Researcher: The target is a bacterial DUF1491 family protein, and the binder is a minibinder of 80 residues.
Target sequence: MTDDRIPTEIWVTAVMRQCMTKGIPVTVAHKGAIAAGTVMVKIFVQGQGCKLLNQSRDENGNLGWMDIFDGSLVEERKADDYIRRTTSRDPDIWVVEVEDKSGANPFEGKVF
Starting binder sequence: DKKFVPFFLNLKKGKEVEFLIVEEEEREELIKLGKEIRKKLSESEKRVRLEKEIELDGKKIKAKAFVRISDGDANISILI

Folding the sequences together gives this model.
């Protein structure tokens, strides 16, 4: 994304502010590195399950998102377990959780 | 002014407080609010949206909060 120009904390804050003004519930499930942490977003889709997207780059270096469960909605416990394992291995990542029945990624961008 | 300043707080099962990205003079009052909100919620209230009126600088301000509780830990966002 624009992580080389602005700290990840600033980017996350801006997106979360937009969510809150639109009435989309959002929290930080794990705080990562202020400057250069990557972002994982958890999308809780009410009544259906959870989607996890991990910030990634394609072969051309373009920023986007990898769907951890390949487009499947999973039970929240499975998503939360994945988050716990991932943040234990790499505490520098940010995890942002939104609740949105549309399943939309508040950070936007291409999903590979 | 300071409207739309997000405040994020992680409360680990009664012991640890992690503060995210808010460096405002109202920080202590927002921490108190987050802890008060967490204290009144049970584990069964896993996702809660609420509004609460607080007083800052003699003015009553409506704070919007979202709370996610999991395994005794709370992730809280507050917007004023």
């Amino acid at each position: 994304m624009t992580d080389d120009r602005i700290p990840t904390e600033i980017w996350v804050t801006a997106v979360m502010r937009q969510c809150m003004t639109k009435g989309i519930p959002v929290t930080v499930a794990h705080k990562g590195a202020i400057a250069a942490g990557t972002v994982m977003v958890k999308i809780f889709v009410q009544g259906q399950g959870c989607k996890l997207l991990n910030q990634s780059r394609d072969e051309n270096g373009n920023l986007g998102w990898m769907d951890i469960f390949d487009g499947s909605l999973v039970e929240e416990r499975k998503a939360d377990d994945y988050i716990r394992r991932t943040t234990s291995r790499d505490p520098d990542i940010w995890v942002v959780e939104v609740e949105d029945k549309s399943g939309a990624n508040p950070f936007e961008g291409k999903v590979f | 002014d300071k409207k739309f300043v997000p405040f994020f707080l992680n409360l680990k099962k009664g012991k640890e407080v992690e503060f995210l990205i808010v460096e405002e003079e109202e920080r202590e009052e927002l921490i108190k609010l987050g802890k008060e909100i967490r204290k009144k919620l049970s584990e069964s209230e896993k996702r809660v949206r609420l509004e609460k009126e607080i007083e800052l600088d003699g003015k009553k301000i409506k704070a919007k909060a979202f709370v996610r509780i999991s395994d005794g830990d709370a992730n809280i966002s507050i917007l004023i």
Everything said here about binding comes from computed structure predictions, not from measurements. Does combining Leu20 to Asp, Arg47 to His and Leu79 to Thr make this minibinder a better predicted binder?

Modeller: No, a much worse one by prediction, so the starting design remains the current lead. In it, the binder's Arg47, on strand 2, packs on the target's Phe44 and forms salt bridges with Glu76 and Glu97, despite having Lys42 close by. Leu20, in a loop, packs on Val28 and Lys31, while Leu79, on strand 4, covers Met20. With the swaps, the model finds no placement it trusts, so no new contacts can be read. A likely factor is the loss of greasy surface at 20 and 79 together with weaker charge at 47, but the three can't be separated.

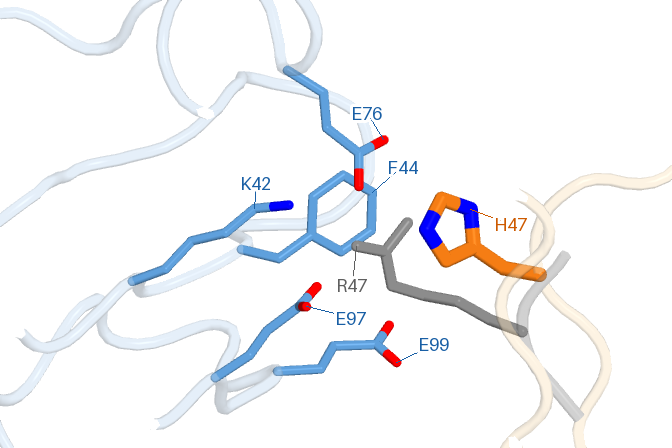
Binder Arg47 to His, with target residues Lys42, Phe44, Glu76, Glu97 and Glu99; the old side chain is gray, the new one orange and the target's residues blue. Dashes in these pictures mark polar contacts in a single prediction; the description keeps to bonds found in a majority of the models.

Researcher: When compared with the current lead, does the version with Arg47 to Met, Arg49 to Gln and Ser77 to Thr have improved predicted binding?

Modeller: No, predicted binding declines sharply, and the lead is unchanged. Arg49 neighbours Arg47's strand position and, in the lead, packs on the target's Pro25 and pairs with Glu99. Ser77, on strand 4, touches Met20 and uses its side chain to hydrogen-bond the backbone of Val26. The new complex has no reliable pose. Threonine keeps serine's hydroxyl, so losing two positive charges beside target glutamates seems the likelier problem, though this design can't prove it.

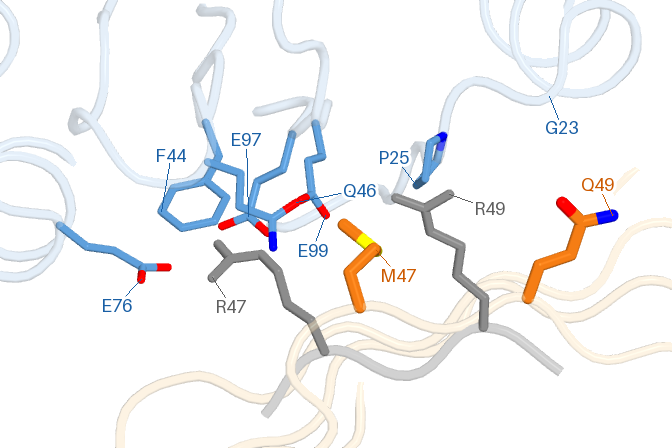
Binder Arg47 to Met and Arg49 to Gln, near target residues Gly23, Pro25, Phe44, Gln46, Glu76, Glu97 and Glu99.

Researcher: Is the set Arg49 to Gln, Arg68 to Asn and Ser77 to Phe expected to increase the binder's affinity for the target?

Modeller: No; a large decrease is expected, and the lead stands. Arg68, on strand 3, forms salt bridges with the target's Glu76, Asp80 and Glu97 in the lead. Asparagine is neutral and shorter, so it can't replace them. Phenylalanine at 77 is far bulkier than serine and has no hydroxyl for the bond to Val26's backbone. Either change could plausibly hurt, as could losing Arg49's charge, but the prediction gives no dependable interface in which to tell them apart.

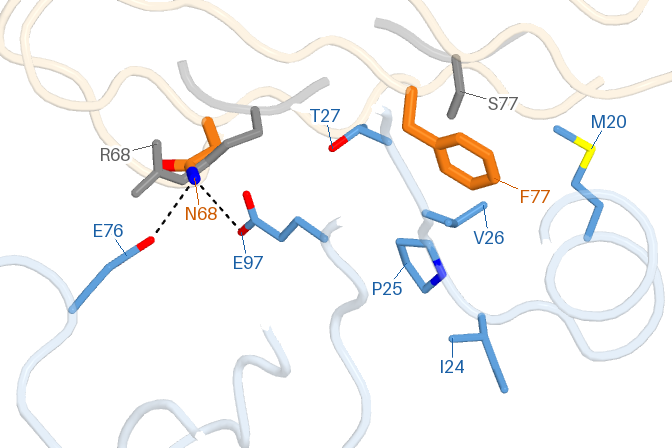
Binder Arg68 to Asn and Ser77 to Phe, with target residues Met20, Ile24, Pro25, Val26, Thr27, Glu76 and Glu97.

Researcher: If Arg47 to His and Phe66 to Leu went into the lead, would the modelled complex be more or less stable?

Modeller: Much less stable, by prediction; neither swap is kept. Phe66 sits on strand 3 and rests against the target's Pro25. Leucine is still greasy but smaller and has no aromatic ring, while histidine at 47 is a weaker source of positive charge than arginine. Those differences may weaken the contacts with Pro25 and the acidic pair, Glu76 and Glu97. Again the model can't place the binder with confidence, so the blame stays shared.

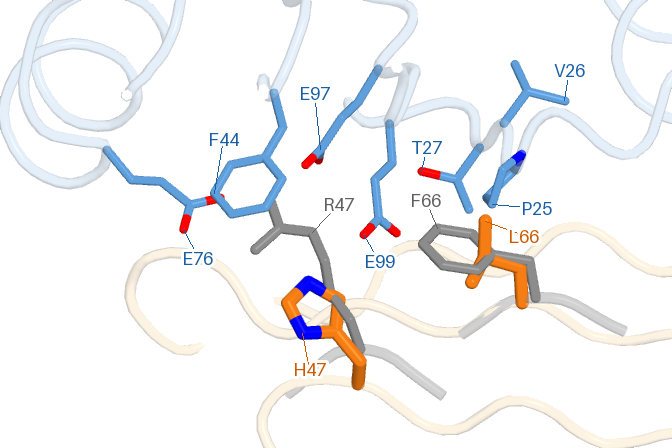
Binder Arg47 to His and Phe66 to Leu, laid onto the earlier design's pose, with target residues Pro25, Val26, Thr27, Phe44, Glu76, Glu97 and Glu99.

Researcher: Do Arg49 to Leu, Arg68 to His and Asn75 to Tyr together make it a better predicted binder?

Modeller: No, a far worse one is predicted, and the current lead holds. Asn75, on strand 4, packs on the target's Thr27 and Val28. Tyrosine is much larger and may not fit there, while leucine at 49 gives up the charge that pairs with Glu99, and histidine at 68 weakens the charge facing Glu76, Asp80 and Glu97. No trustworthy pose emerges to show which change matters most.

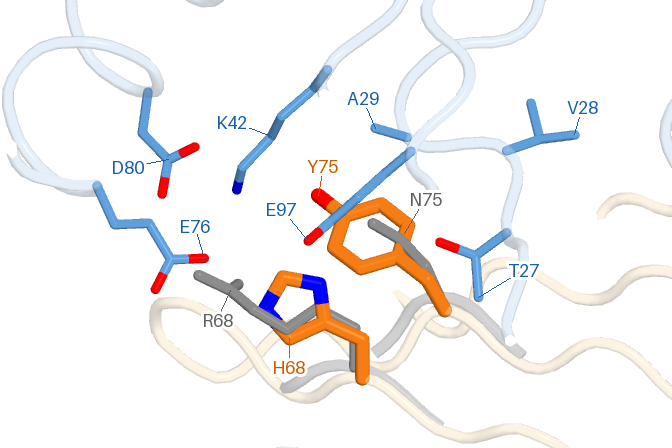
Binder Arg68 to His and Asn75 to Tyr, beside target residues Thr27, Val28, Ala29, Lys42, Glu76, Asp80 and Glu97.

Researcher: Compared with the lead, does the version with Ile21 to Phe and Arg47 to Val show improved predicted binding?

Modeller: No, predicted binding falls a long way, so both swaps are dropped. Ile21 is a loop residue that packs on the target's Glu9 and Thr13. Phenylalanine adds bulk there, while valine at 47 is greasy and uncharged, with nothing to offer Glu76 and Glu97. The missing charge is a reasonable suspect, but the larger side chain at 21 can't be cleared, because the new contacts are unresolved.

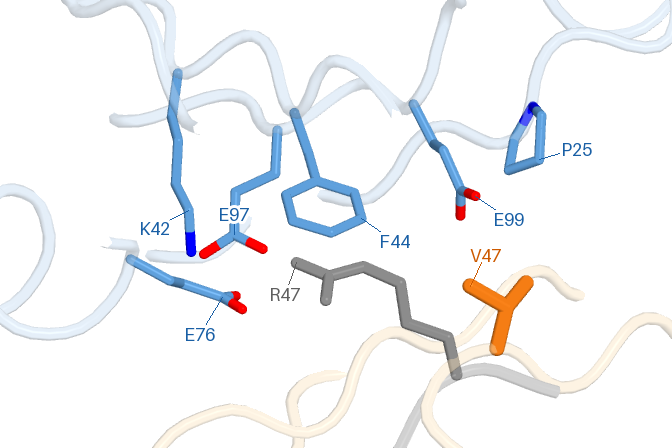
Binder Arg47 to Val, with target residues Pro25, Lys42, Phe44, Glu76, Glu97 and Glu99.

Researcher: Is the combination of Leu20 to Phe, Phe66 to Tyr and Arg68 to Leu expected to increase affinity?

Modeller: No; a large decrease is expected, and the lead doesn't move. Leu20 and Phe66 get replacements that are still largely hydrophobic, and tyrosine even keeps the ring that faces Pro25. Arg68 to Leu is the most drastic change in chemistry, since it removes the positive charge opposite Glu76, Asp80 and Glu97. That makes it the leading suspect, not a proven cause, as the binder's position is uncertain here too.

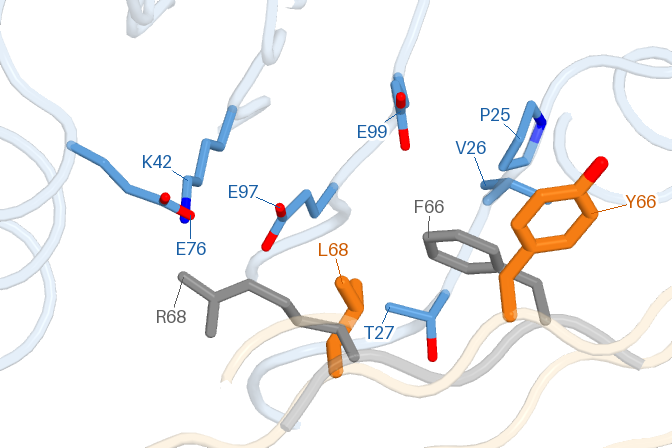
Binder Arg68 to Leu and Phe66 to Tyr, near target residues Pro25, Val26, Thr27, Lys42, Glu76, Glu97 and Glu99.

Researcher: With Leu20 to Tyr, Arg47 to Gln and Lys64 to Leu in the binder, would the modelled complex be more or less stable?

Modeller: Far less stable, according to the prediction, and the lead is retained. Lys64, on strand 3, only grazes the target's Met20, so it has little contact to lose. Glutamine at 47 is polar but neutral: it can hydrogen-bond, yet it can't form arginine's salt bridges with Glu76 and Glu97. That may explain part of the loss. Tyrosine at 20 also changes a residue that touches Val28 and Lys31, and no secure pose separates the effects.

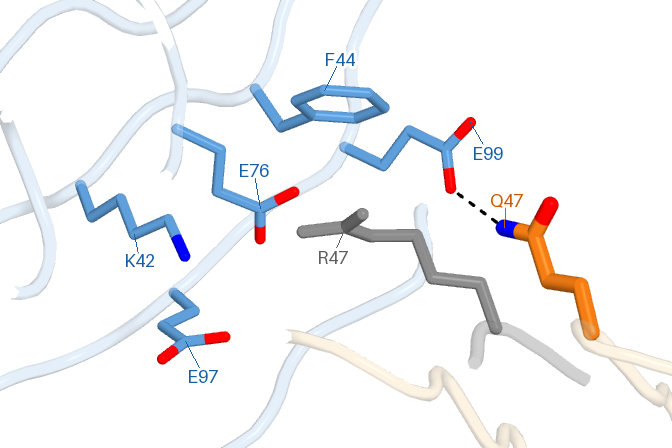
Binder Arg47 to Gln, with target residues Lys42, Phe44, Glu76, Glu97 and Glu99.

Researcher: Does pairing Arg47 to Ala with Ile76 to Val make a better predicted binder?

Modeller: No, a much worse one, by prediction; the lead is the same as before. Ile76, on strand 4, has no steady contact with the target, and valine is a close relative. Alanine at 47, by contrast, removes both the charge that meets Glu76 and Glu97 and most of the bulk that covers Phe44. The loss therefore probably lies mainly at 47, though the interface can't be read and Ile76 to Val isn't tested alone.

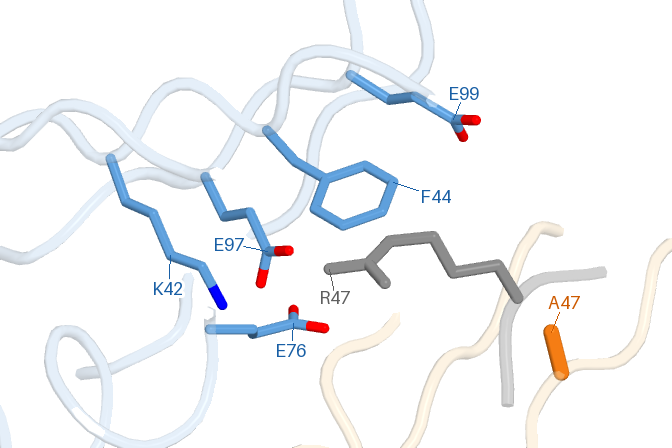
Binder Arg47 to Ala, laid onto the earlier design's pose, with target residues Lys42, Phe44, Glu76, Glu97 and Glu99.

Researcher: Against the lead, is predicted binding improved by Ile21 to Lys, Phe66 to Leu and Arg68 to Lys?

Modeller: No, it's greatly reduced, and none of the three is adopted. Lysine at 68 keeps the positive charge that faces Glu76, Asp80 and Glu97, and lysine at 21 puts another near Glu9. On charge alone this could look favorable. The result suggests that positive charge isn't sufficient when the side chains around it change as well, but there is no confident placement to show where the fit fails.

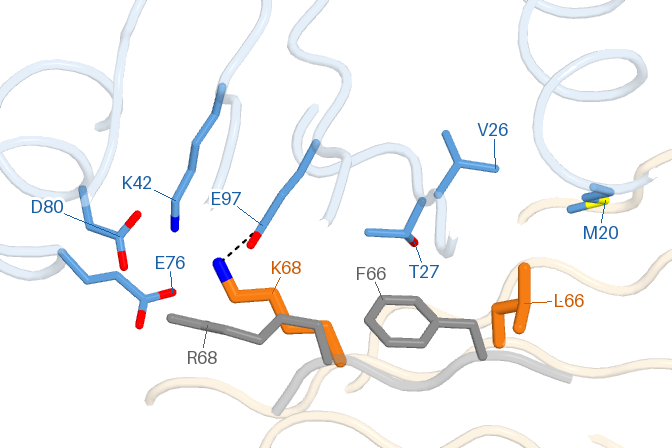
Binder Arg68 to Lys and Phe66 to Leu, with target residues Met20, Val26, Thr27, Lys42, Glu76, Asp80 and Glu97.

Researcher: Is the set Leu9 to Met, Val22 to Asp and Glu36 to Lys expected to increase affinity?

Modeller: Yes, an increase is expected, and all three swaps carry forward into a new lead. Residue 9 is on strand 1, 22 in a loop and 36 on helix 1. None has a steady target contact before or after, and Pro6 even loses its packing on the target's Thr13. The contacts don't explain the gain; an indirect effect on the binder itself is possible, but it isn't shown.

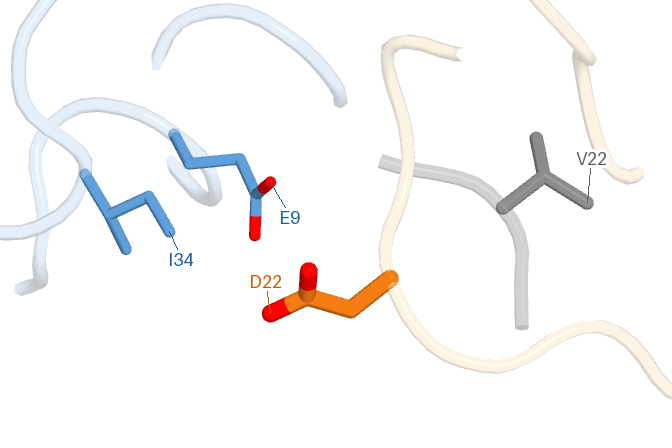
Binder Val22 to Asp, with the old binder laid onto the new pose and target residues Glu9 and Ile34 drawn.

Researcher: If Ile21 to Thr and Lys64 to Ile are added to that lead, is the modelled complex more or less stable?

Modeller: More stable, by prediction, so both swaps join the lead. Ile21 now just brushes the target's Glu9, whereas Thr21 packs on it. Residue 64 goes from grazing Met20 to no steady contact. Elsewhere, Pro6 gains Met20, Glu18 gains Lys31 and Leu20 gains Trp94, while Phe8 loses Val28 and Phe66 loses Ile24. Threonine's smaller, more polar side chain may suit the spot beside Glu9, but the wider rearrangement leaves the credit shared.

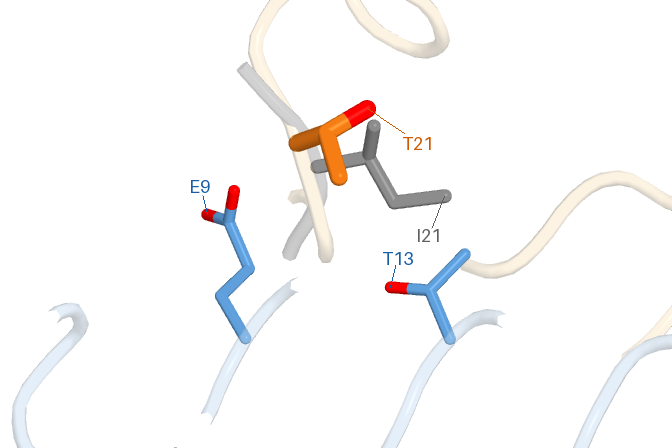
Binder Ile21 to Thr, beside target residues Glu9 and Thr13.

Researcher: Do Glu16 to Asp, Phe19 to Gln and Lys39 to Ser make the current lead a better predicted binder?

Modeller: Yes, they do, by prediction, and the lead now includes all three. Residues 16, in a loop, and 39, on helix 1, have no steady target contact in either version. In the loop at 19, phenylalanine's backbone hydrogen bond to Lys31 gives way to a glancing touch from glutamine. Meanwhile Phe4 gains a backbone hydrogen bond to Arg17, and Val5 and Pro6 pack on Thr13. Phe8 loses Met20, Leu20 loses Val28 and Thr21 loses Glu9. The firmer contacts from 4 to 6 may outweigh those losses, but no single swap earns the credit.

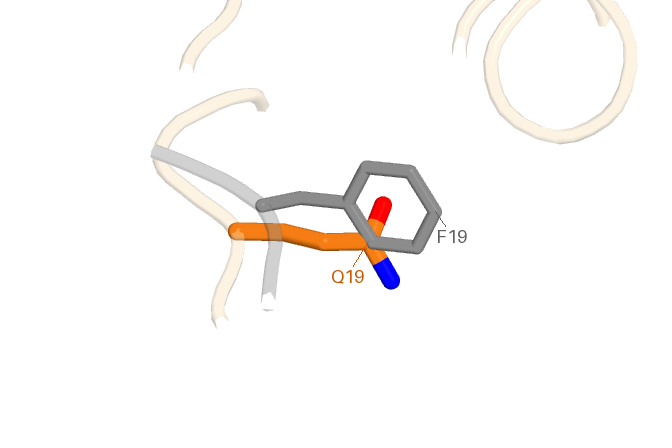
Binder Phe19 to Gln, with no target residue close enough to be drawn.

Researcher: Compared with this lead, does Gly14 to Pro with Ser70 to Lys improve predicted binding?

Modeller: No, predicted binding drops heavily, and the lead is left alone. Gly14 is a loop residue without steady target contact, as is Pro14. Ser70, on strand 3, also starts without one, but Lys70 packs on the target's Asp80. Val5 loses Thr13, and Pro6 loses Met16 and Met20. Proline restricts the backbone where glycine is flexible, so it may disturb the binder's shape, though the pair alone can't settle that.

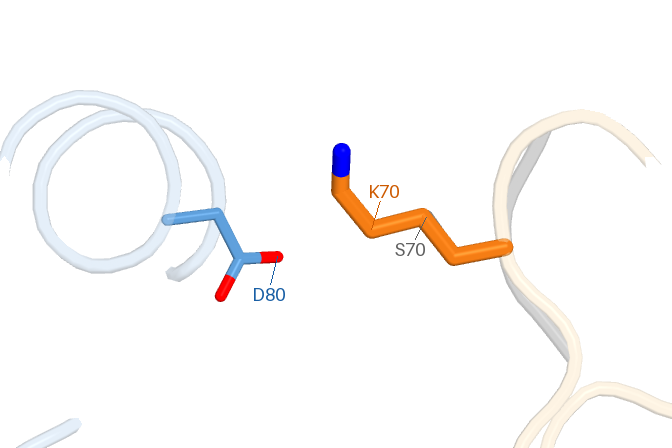
Binder Ser70 to Lys, near target residue Asp80.

Researcher: Is Arg47 to Lys, with Ile64 to Val and Leu79 to Ile, expected to increase affinity?

Modeller: No; a large decrease is expected, and the lead persists. These are all conservative swaps: lysine keeps the charge opposite Glu76 and Glu97, and valine and isoleucine stay greasy near Met20. Yet the model loses its confident pose. Arginine's larger, flatter charged group may matter at 47 beyond its charge, but the changes at 64 and 79 keep that tentative.

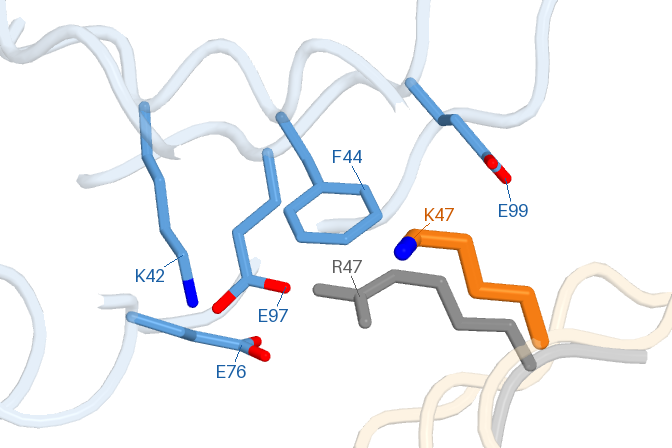
Binder Arg47 to Lys, with target residues Lys42, Phe44, Glu76, Glu97 and Glu99.

Researcher: With Phe4 to Val, Glu23 to Pro and Ser70 to Lys, would the modelled complex be more or less stable?

Modeller: Less stable, by prediction, and plainly so; the lead is kept. Phe4's backbone hydrogen bond to the target's Arg17 is gone, and Val4 only skims that residue. Val5 loses Thr13, and Pro6 loses Thr13 and Met20. Lys70 does form a salt bridge with Asp80, and Leu20 gains Val28 and Lys31, but these don't make up the difference. Valine's smaller side chain may hold the loop less well, while loop residue 23, which has no steady target contact, could also contribute.

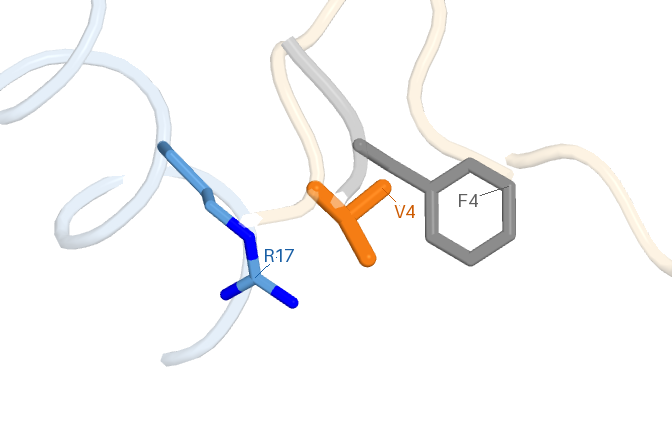
Binder Phe4 to Val, beside target residue Arg17.

Researcher: Does Lys60 to Ile with Ser70 to Lys make it a better predicted binder?

Modeller: No, it's predicted to be about the same, so neither swap is carried forward. Residue 60, on strand 3, has no steady target contact before or after. Lys70 again packs on the target's Asp80 and forms a salt bridge with it, as opposite charges should, but the extra contact brings no visible overall gain. It also suggests that Lys70 isn't enough by itself to explain the earlier loss with Pro14.

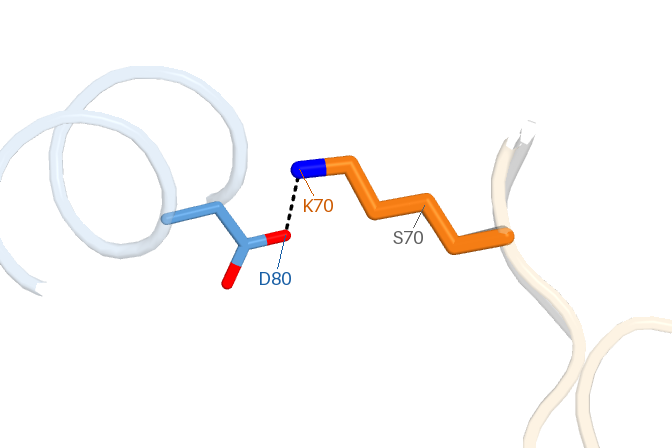
Binder Ser70 to Lys, with target residue Asp80.

Researcher: Which design is the overall best, then?

Modeller: The lead that took in Glu16 to Asp, Phe19 to Gln and Lys39 to Ser, on top of the two earlier sets of accepted swaps. It is predicted to be far better than the starting design, with a confident modelled interface.
Final binder sequence: DKKFVPFFMNLKKGKDVEQLTDEEEEREELIKLGKKIRSKLSESEKRVRLEKEIELDGKKIKAIAFVRISDGDANISILI

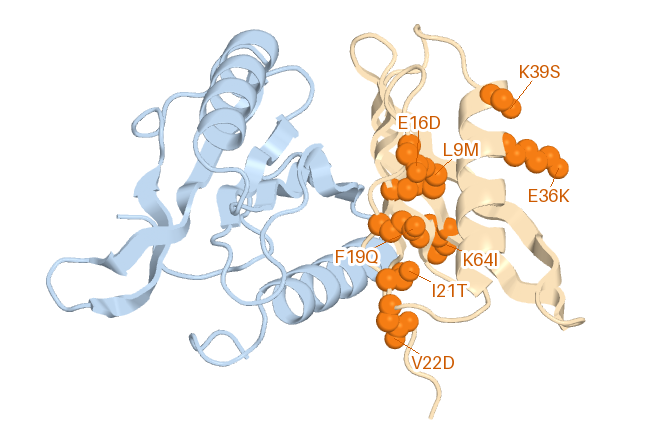
The whole final complex, with the target pale blue, the binder pale orange and the side chains that differ from the start shown as orange spheres.

Researcher: What does this target want from a binder?

Modeller: The predictions favor arginine at binder positions 47 and 68, facing the target's acidic Glu76 and Glu97, with Asp80 also within reach of 68. Every design that replaces either one does far worse, even with lysine, but always alongside other swaps. Arg49 looks worth keeping too, more tentatively, since its contacts aren't among the final steady ones.

Around that charged patch, they favor greasy contacts: Phe8 and Phe66 across the Met20 to Val28 region, Leu79 on Met20, and Phe4, Val5 and Pro6 along the helix holding Thr13, Arg17 and Met20. On strand 4, small polar residues suit the edge: Asn75 against Thr27, and Ser77 bonding to Val26's backbone. Large aromatics at 75 or 77 appear only in designs that do far worse.

The loop at 19 to 22 tolerates polar residues in the accepted combinations, while proline at 14 looks risky. Extra charge at 70 reaches Asp80 but brings no clear benefit. The safest course the predictions support is to preserve the arginines and the greasy contacts, and to look for gains at positions away from the direct interface.